The target is a bacterial PIN domain-containing protein.

Target sequence: MSKKIFVDSDVILDILCQREPHYEYAAYVFSLSDTKKIVLYTTSLVFSNVYYILRKLLGIQKSKEALRKLRSLVKVIPIEEKEVDLALNSKFSDFEDALQYYTAMRYGIKILLTRNIKDYKEREIIVQTPKEFISDNKKIKV

Starting binder sequence: MFREIMDGIKRAIAADDDPEDKEELAKKAITVHEMILDVNGPDDEEARELLAEFKAILRRIRQ

The predicted pose of the binder on its target:
């Protein structure tokens, strides 16, 4: 019954850095995490990249505190050599986006949430903003 | 509006018939707002108010 949802680094940064106008919808989605409704997934690479951004803004301790809370809201899935090969051969302009996309696919995740759907050059899985995801759930009446 | 969106989580908690699911929703909302405050700091009045409201909801669920 729970929907498996991949959240990319930009969605995570939107909520952590309160980036208007998107972060409130991301906060809503994260508040549903690990319930009967949805399960959120991301990768350890996302944690690494977010940490380096937060560390510059907040310092080491506050960044780790925020990331511990993030870790309680998301499950982490591994990137493996097949995803590296797929990303290297892909048309994605951003290598991290390609890694996230192919990792989501390998884990059978059919919905990827992102800040900007145009950043994702392939659409074999559903690519949506958090706002679009929320709107679609209301229509389905889950 | 951030508050308007997050009030939707309050409605989801109220509509849920499963006490364990209600508790998990409240706990997740608390964690989200604590995480926002970790980054924004104590001056985010809206996040502080919502955090207190979700903590109150959790206490009522646990009674």
């Amino acid at each position: 019954m729970s929907k498996k949802i991949f959240v990319d680094s930009d969605v995570i940064l939107d909520i952590l850095c309160q980036r208007e106008p998107h972060y409130e919808y991301a906060a809503y989605v994260f508040s549903l995490s690990d319930t009967k409704k949805i399960v959120l997934y991301t990768t350890s690479l996302v944690f690494s990249n977010v940490y380096y951004i937060l560390r510059k803004l907040l310092g080491i301790q506050k960044s780790k505190e925020a990331l511990r809370k993030l870790r309680s809201l998301v499950k982490v899935i591994p990137i493996e050599e097949k995803e590296v090969d797929l990303a290297l051969n892909s048309k994605f302009s951003d290598f991290e986006d390609a890694l996230q996309y192919y990792t989501a696919m390998r884990y059978g995740i059919k919905i990827l949430l992102t800040r900007n759907i145009k950043d994702y050059k392939e659409r074999e899985i559903i690519v949506q903003t958090p706002k679009e995801f929320i709107s679609d759930n209301k229509k389905i009446k889950v | 509006m951030f508050r308007e969106i997050m009030d939707g989580i309050k409605r989801a908690i109220a509509a849920d018939d499963d006490p364990e699911d209600k508790e998990e929703l409240a706990k997740k909302a608390i964690t989200v707002h604590e995480m926002i405050l970790d980054v924004n700091g104590p001056d985010d009045e809206e996040a502080r108010e919502l955090l207190a409201e979700f903590k109150a909801i959790l206490r009522r669920i646990r009674q």

All structures and binding effects described here are computed, not measured.

## Variant 1: I5V/D21M/E34R/M35G

Binder I5 touches target E24, Y25 and Y28, D21 meets target K36, E34 meets target K69, and M35 lies among target I15, L16, K69, L70 and L73. What does I5V/D21M/E34R/M35G do?

Prediction: The variant is far less likely to bind than the start, by the model, and cannot be placed reliably on the target. Stripping M35 from its hydrophobic surroundings is a plausible cause, though the four substitutions cannot be separated.

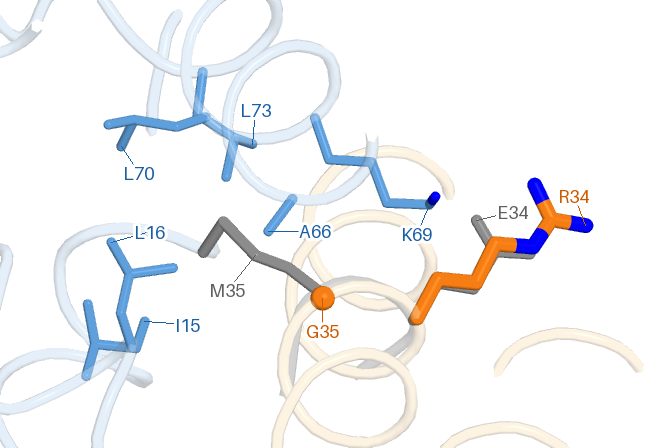
M35G and E34R overlaid on the earlier pose near target L16, K69 and L73, with old side chains gray, new ones orange and target residues blue. Only one of the repeated predictions is pictured each time, with dashes for its possible hydrogen bonds; the text goes by what most predictions agree on, which may be fewer bonds.

## Variant 2: V39M

V39, on binder helix 2, rests against target L16. How does the longer side chain of V39M fare?

Prediction: It is far inferior to the start by the score, and no dependable complex emerges. Both residues are hydrophobic, so the likely problem is limited room.

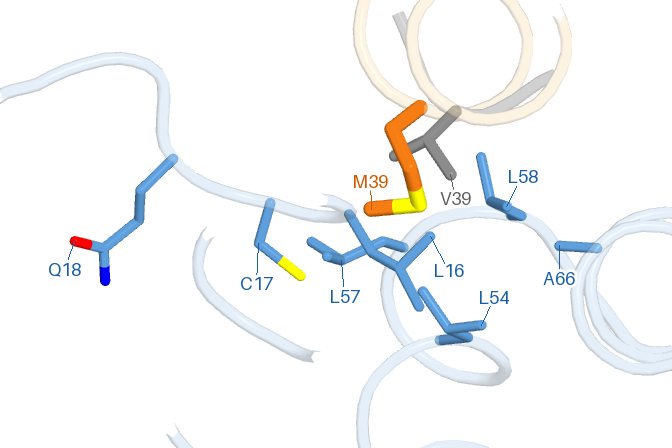
V39M beside target L16, C17, L54 and L58.

## Variant 3: A12L

A12, on binder helix 1, has no steady contact with the target. What follows from A12L?

Prediction: The binder is far more likely to bind, by the model, and becomes the best design so far. Leucine reaches target I140 and V142, probably burying hydrophobic surface on the target's C-terminal tail that alanine is too short to cover.

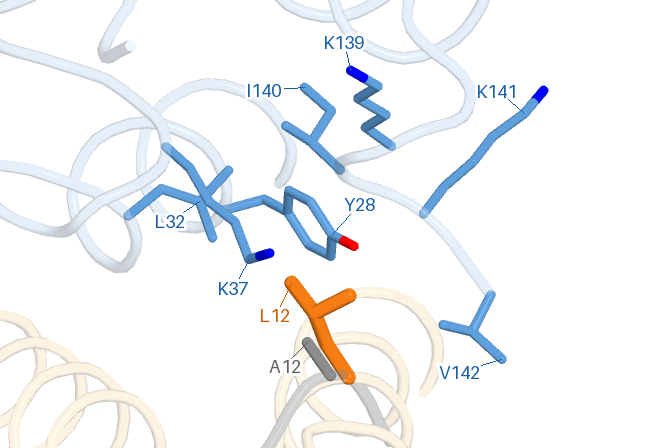
A12L with target Y28, L32, I140 and V142.

## Variant 4: K28N

K28, on binder helix 2, touches target S31 and S33, forms a salt bridge with target D34 and hydrogen-bonds to the backbone of target S72. What is the effect of K28N?

Prediction: The variant is about level with the A12L design by the score and is not kept. Asparagine hydrogen-bonds to the backbone of target S31 and S33 and touches target L73. One set of polar contacts seems to stand in for the other.

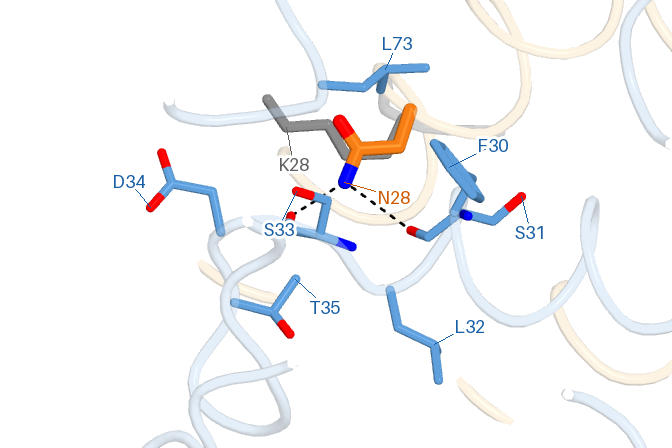
K28N among target S31, S33, D34 and L73.

## Variant 5: M6E

M6, on binder helix 1, lies against target A27. What happens when M6E puts a charge there?

Prediction: By the model, this variant is far less likely to bind than the best design so far. Glutamate still touches target A27 and adds a hydrogen bond to the backbone of target Y28, while binder M1 loses target E24. The cost of partly burying a carboxylate probably outweighs the added bond.

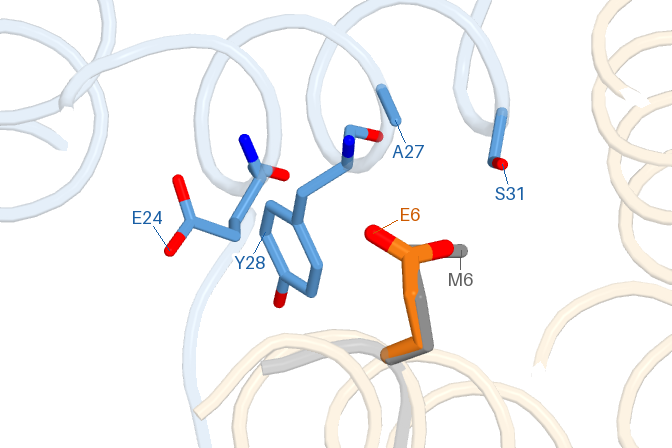
M6E near target E24, A27, Y28 and S31.

## Variant 6: I5L/I9N/E24G/V32L

Binder I5 contacts target E24, Y25 and Y28, and I9 contacts target Y28, S31 and L32. The binder's own E24 grazes target D34 and T35, while V32 meets target A27, F30 and L73. How does I5L/I9N/E24G/V32L compare?

Prediction: It is far inferior by the score. Binder L5 keeps the same partners, but N9 retains only target Y28, G24 has no steady contact, and binder L32 trades target F30 for S31. Poorer hydrophobic packing may be responsible, though no single substitution can be blamed.

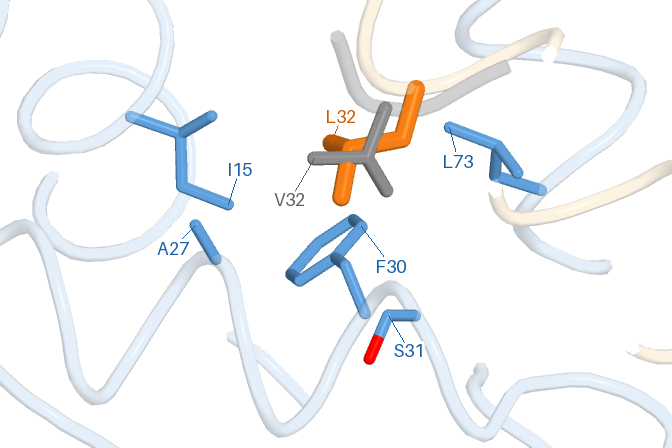
V32L with target A27, F30, S31 and L73.

## Variant 7: E24K

E24, on binder helix 2, only brushes target D34 and T35. What does reversing its charge with E24K do?

Prediction: The variant is superior by the score, so E24K joins A12L in the best design so far. Lysine settles against target T35, and the salt bridge to target K36 passes from binder D18 to D16. Replacing a negative charge near target D34 likely relieves repulsion.

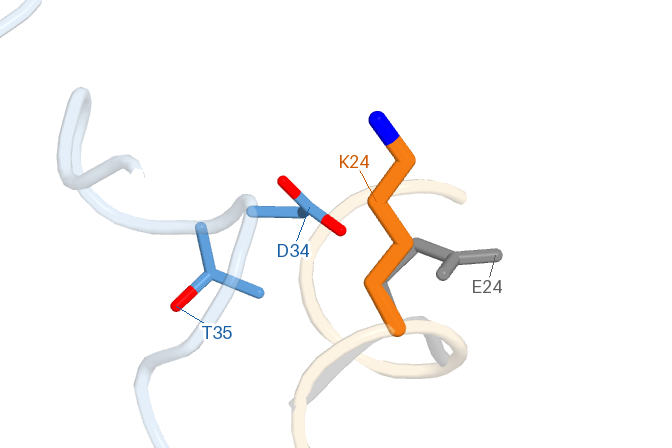
E24K beside target D34 and T35.

## Variant 8: K28N alongside K24

Binder K28 still pairs with target D34 and contacts target S31, S33 and S72. How does K28N fare now that binder K24 sits one helical turn away?

Prediction: It is about as likely to bind as the best design so far, by the model, and is not adopted. Asparagine again bonds to the backbone of target S31 and S33, suggesting that this position can do without its salt bridge.

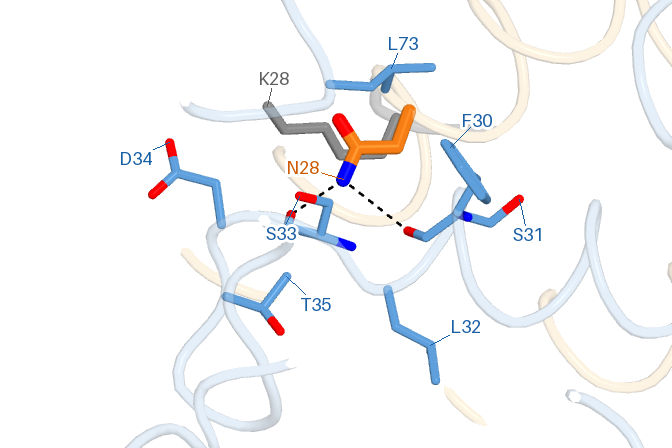
K28N with target S31, S33, D34 and L73.

## Variant 9: D44Q

D44, in a binder loop, hydrogen-bonds to target Q18. What comes of the longer, neutral side chain in D44Q?

Prediction: The variant is inferior by the score. Glutamine makes only glancing contact with target Q18, so the short, charged aspartate appears better suited to accepting that hydrogen bond.

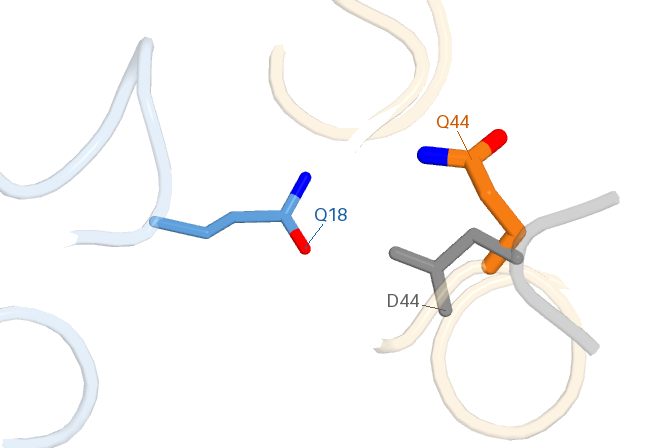
D44Q next to target Q18.

## Variant 10: M1S/D21E/K28N/A47T

Binder M1 touches target E24, and K28 contacts target S31, S33, D34 and S72. Neither D21 on binder helix 2 nor A47 on helix 3 currently has a steady target partner. What does M1S/D21E/K28N/A47T yield?

Prediction: This variant is more likely to bind, by the model, and all four substitutions enter the best design so far. Binder E21 reaches target T35 and K36, bonding to the latter's backbone, and T47 hydrogen-bonds to target Q18. Binder N28 makes its two backbone bonds, while S1 only skims target E24. Since K28N alone changes little, the gain probably involves the other substitutions, perhaps through the new bonds at opposite ends of the interface.

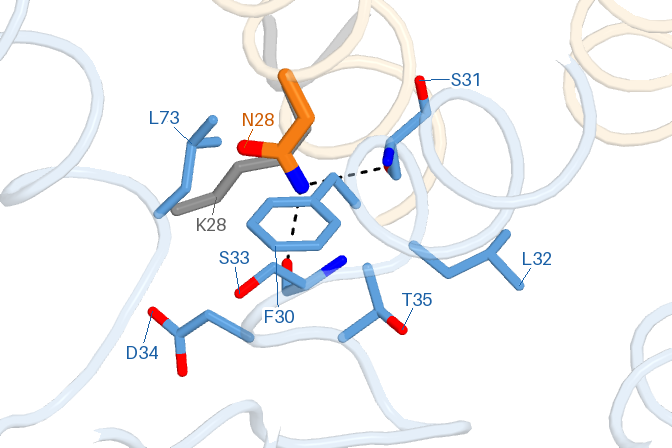
K28N shown with target S31, S33, D34 and L73.

## Variant 11: I5M/K10A/D16S/D43G

Binder I5 sits against target E24, Y25 and Y28, whereas binder K10, D16 and D43 have no steady target contacts. Where does I5M/K10A/D16S/D43G rank?

Prediction: It roughly ties with the best design so far by the score and is set aside. Methionine keeps the same three partners and the other new residues stay off the target, which may explain the tie. Binder E21 loses its contacts with no evident net cost.

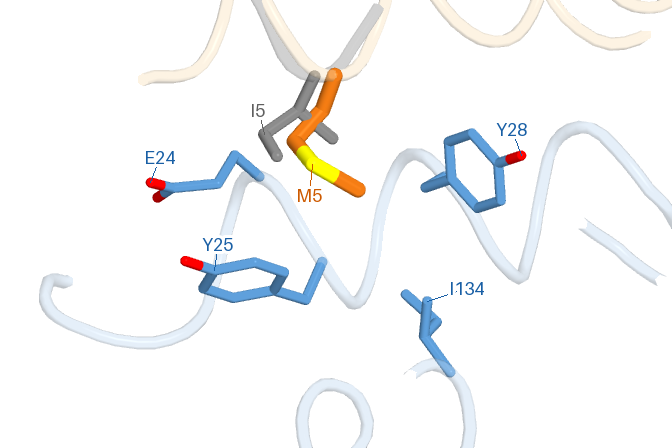
I5M with target E24, Y25, Y28 and I134.

## Variant 12: G8A

G8, on binder helix 1, lies just within reach of target Y28 and V142. What difference does the added methyl group of G8A make?

Prediction: The binder becomes far less likely to bind, by the model, and its placement is uncertain. Glycine probably lets the helix approach the ring of target Y28 more closely than a side chain would allow.

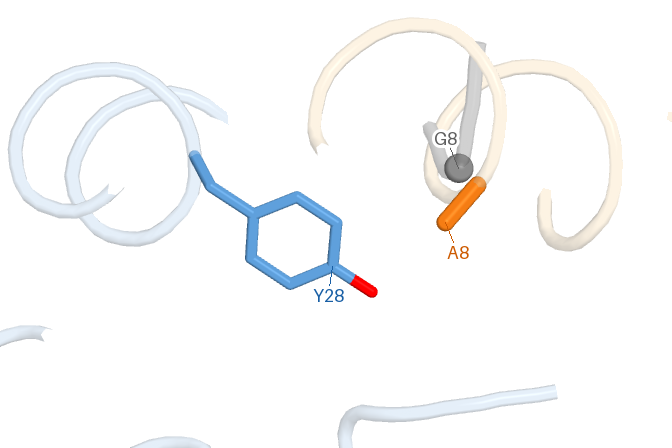
G8A overlaid on the earlier pose beside target Y28.

## Variant 13: E21Q

Binder E21 lies against target T35 and K36 and bonds to the latter's backbone. What happens when E21Q keeps the size but removes the charge?

Prediction: The result is far inferior by the score. Glutamine has no steady contact, and binder K24 loses target T35. A negative charge near target K36 may matter. The lost E21 contacts alone do not explain the drop, since variant 11 also lacks them.

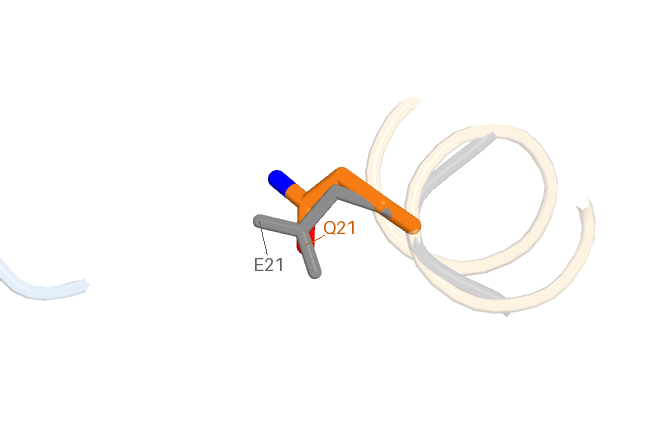
E21Q with the old binder overlaid on the new pose.

## Variant 14: F2L/M6W/R11L/K24H

Binder F2 touches target Y23 and E24, M6 touches target A27, and R11 touches target V142. Binder K24 meets target T35 and bonds to the backbone of target D34. How does F2L/M6W/R11L/K24H perform?

Prediction: By the model, it is far less likely to bind, with no trustworthy arrangement of the two chains. Tryptophan may be too bulky for binder position 6, but any of the four substitutions could contribute.

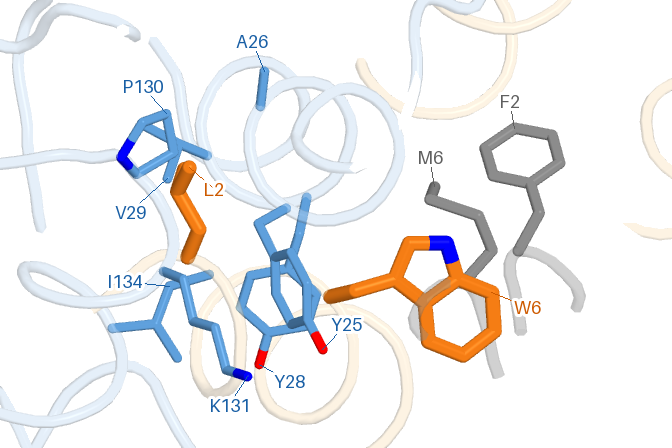
F2L and M6W overlaid on the earlier pose, with target Y25, Y28, V29 and I134.

## Variant 15: F2H

F2, at the start of binder helix 1, leans on target Y23 and E24. What does the more polar ring of F2H change?

Prediction: The variant is about equally likely to bind, by the model, and F2 stays. Histidine touches the same two residues, suggesting that this edge position does not need a strongly hydrophobic ring.

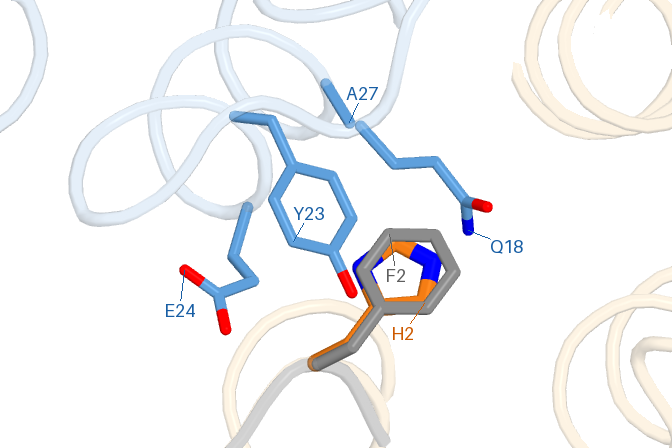
F2H near target Q18, Y23, E24 and A27.

## Variant 16: V32N

V32, midway along binder helix 2, fits against target A27 and F30. What is the outcome of V32N?

Prediction: The variant is far inferior by the score. Asparagine leaves both partners and only grazes target L58, while binder I9 loses target L32. An amide is probably a poor match for this nonpolar patch, and the binder appears to shift.

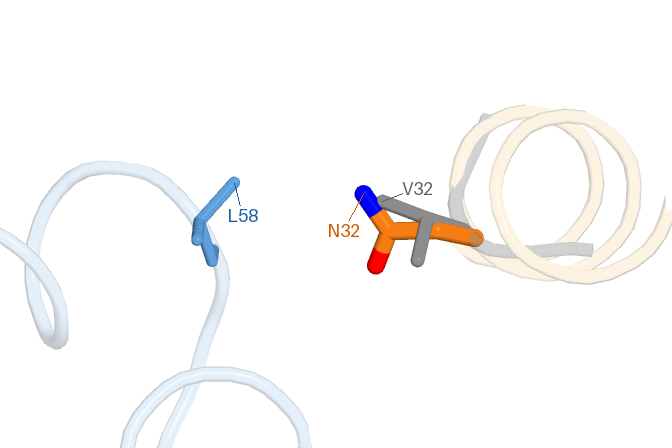
V32N near target L58, with the old binder overlaid on the new pose.

## Variant 17: F2Q/I9Q/E34Q/I36Q

Binder F2 contacts target Y23 and E24, and I9 contacts target Y28, S31 and L32. Binder E34 meets target K69, and I36 meets target I15 and Q18. How do the four glutamines of F2Q/I9Q/E34Q/I36Q fare?

Prediction: The variant is less likely to bind, by the model. Most contacts persist, and binder Q36 adds hydrogen bonds to target Q18 and the backbone of target I15. However, binder Q9 misses target L32, and binder R11 loses target V142. The new bonds may not repay the lost hydrophobic contact and the missing charge beside target K69.

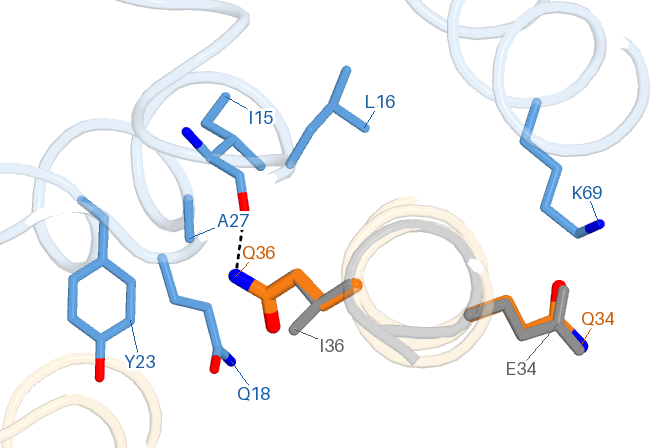
I36Q and E34Q with target I15, Q18 and K69.

## Variant 18: N28Q/A29N/T31L/N40T

On binder helix 2, N28 bonds to the backbone of target S31 and S33, A29 skims target S31, T31 touches target K69 and L73, and N40 hydrogen-bonds to target Q18. What does N28Q/A29N/T31L/N40T do?

Prediction: It is inferior by the score. Binder Q28 bonds to target S33 but no longer to the backbone of target S31, N29 gains a bond to target S31, and L31 keeps the same partners. Binder T40 touches target Q18 without a hydrogen bond. The rearranged polar network may fit less well, though the contacts single out no cause.

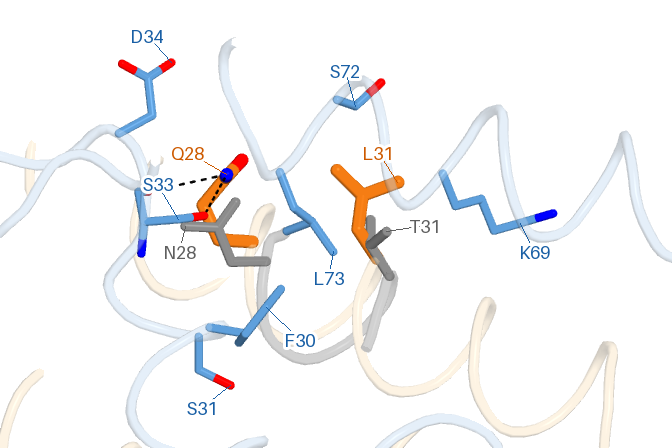
N28Q and T31L with target S31, S33, K69 and L73.

## Which design ranks highest?

Variant 10, which differs from the start by M1S/A12L/D21E/E24K/K28N/A47T, is the best overall. It is far superior to the start by the score, and its interface is predicted with confidence.

Final binder sequence: SFREIMDGIKRLIAADDDPEEKEKLAKNAITVHEMILDVNGPDDEETRELLAEFKAILRRIRQ

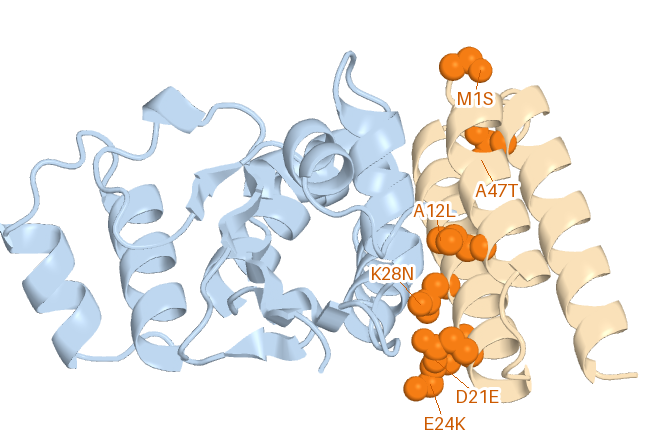
The whole final complex, with the target pale blue, the binder pale orange and side chains that differ from the start as orange spheres.

## What does this target want from a binder?

The predictions favor a closely fitted hydrophobic face on two helices. On binder helix 1, I5, M6 and I9 cover the target helix around A27 and Y28, while L12, the largest gain from a single substitution, reaches target I140 and V142. Glycine is preferred to alanine at position 8. On binder helix 2, V32 meets target A27 and F30, and M35, I36 and V39 cover target I15, L16, L70 and L73.

Around that face, they favor lysine at binder position 24 near target D34, and an acidic residue at 21 near target K36. Binder N40, D44 and T47 hydrogen-bond to target Q18, though only D44 is tested alone. Binder D18 and D38 form untested salt bridges with target K36 and K69. Binder position 28 accepts lysine or asparagine, and position 2 phenylalanine or histidine.

The predictions argue against extra bulk at binder positions 8 and 39, an acid at 6, an amide at 32, and glutamine in place of the acids at 21 and 44. They also disfavor the variants that gain hydrogen bonds by giving up hydrophobic side chains within the binding face.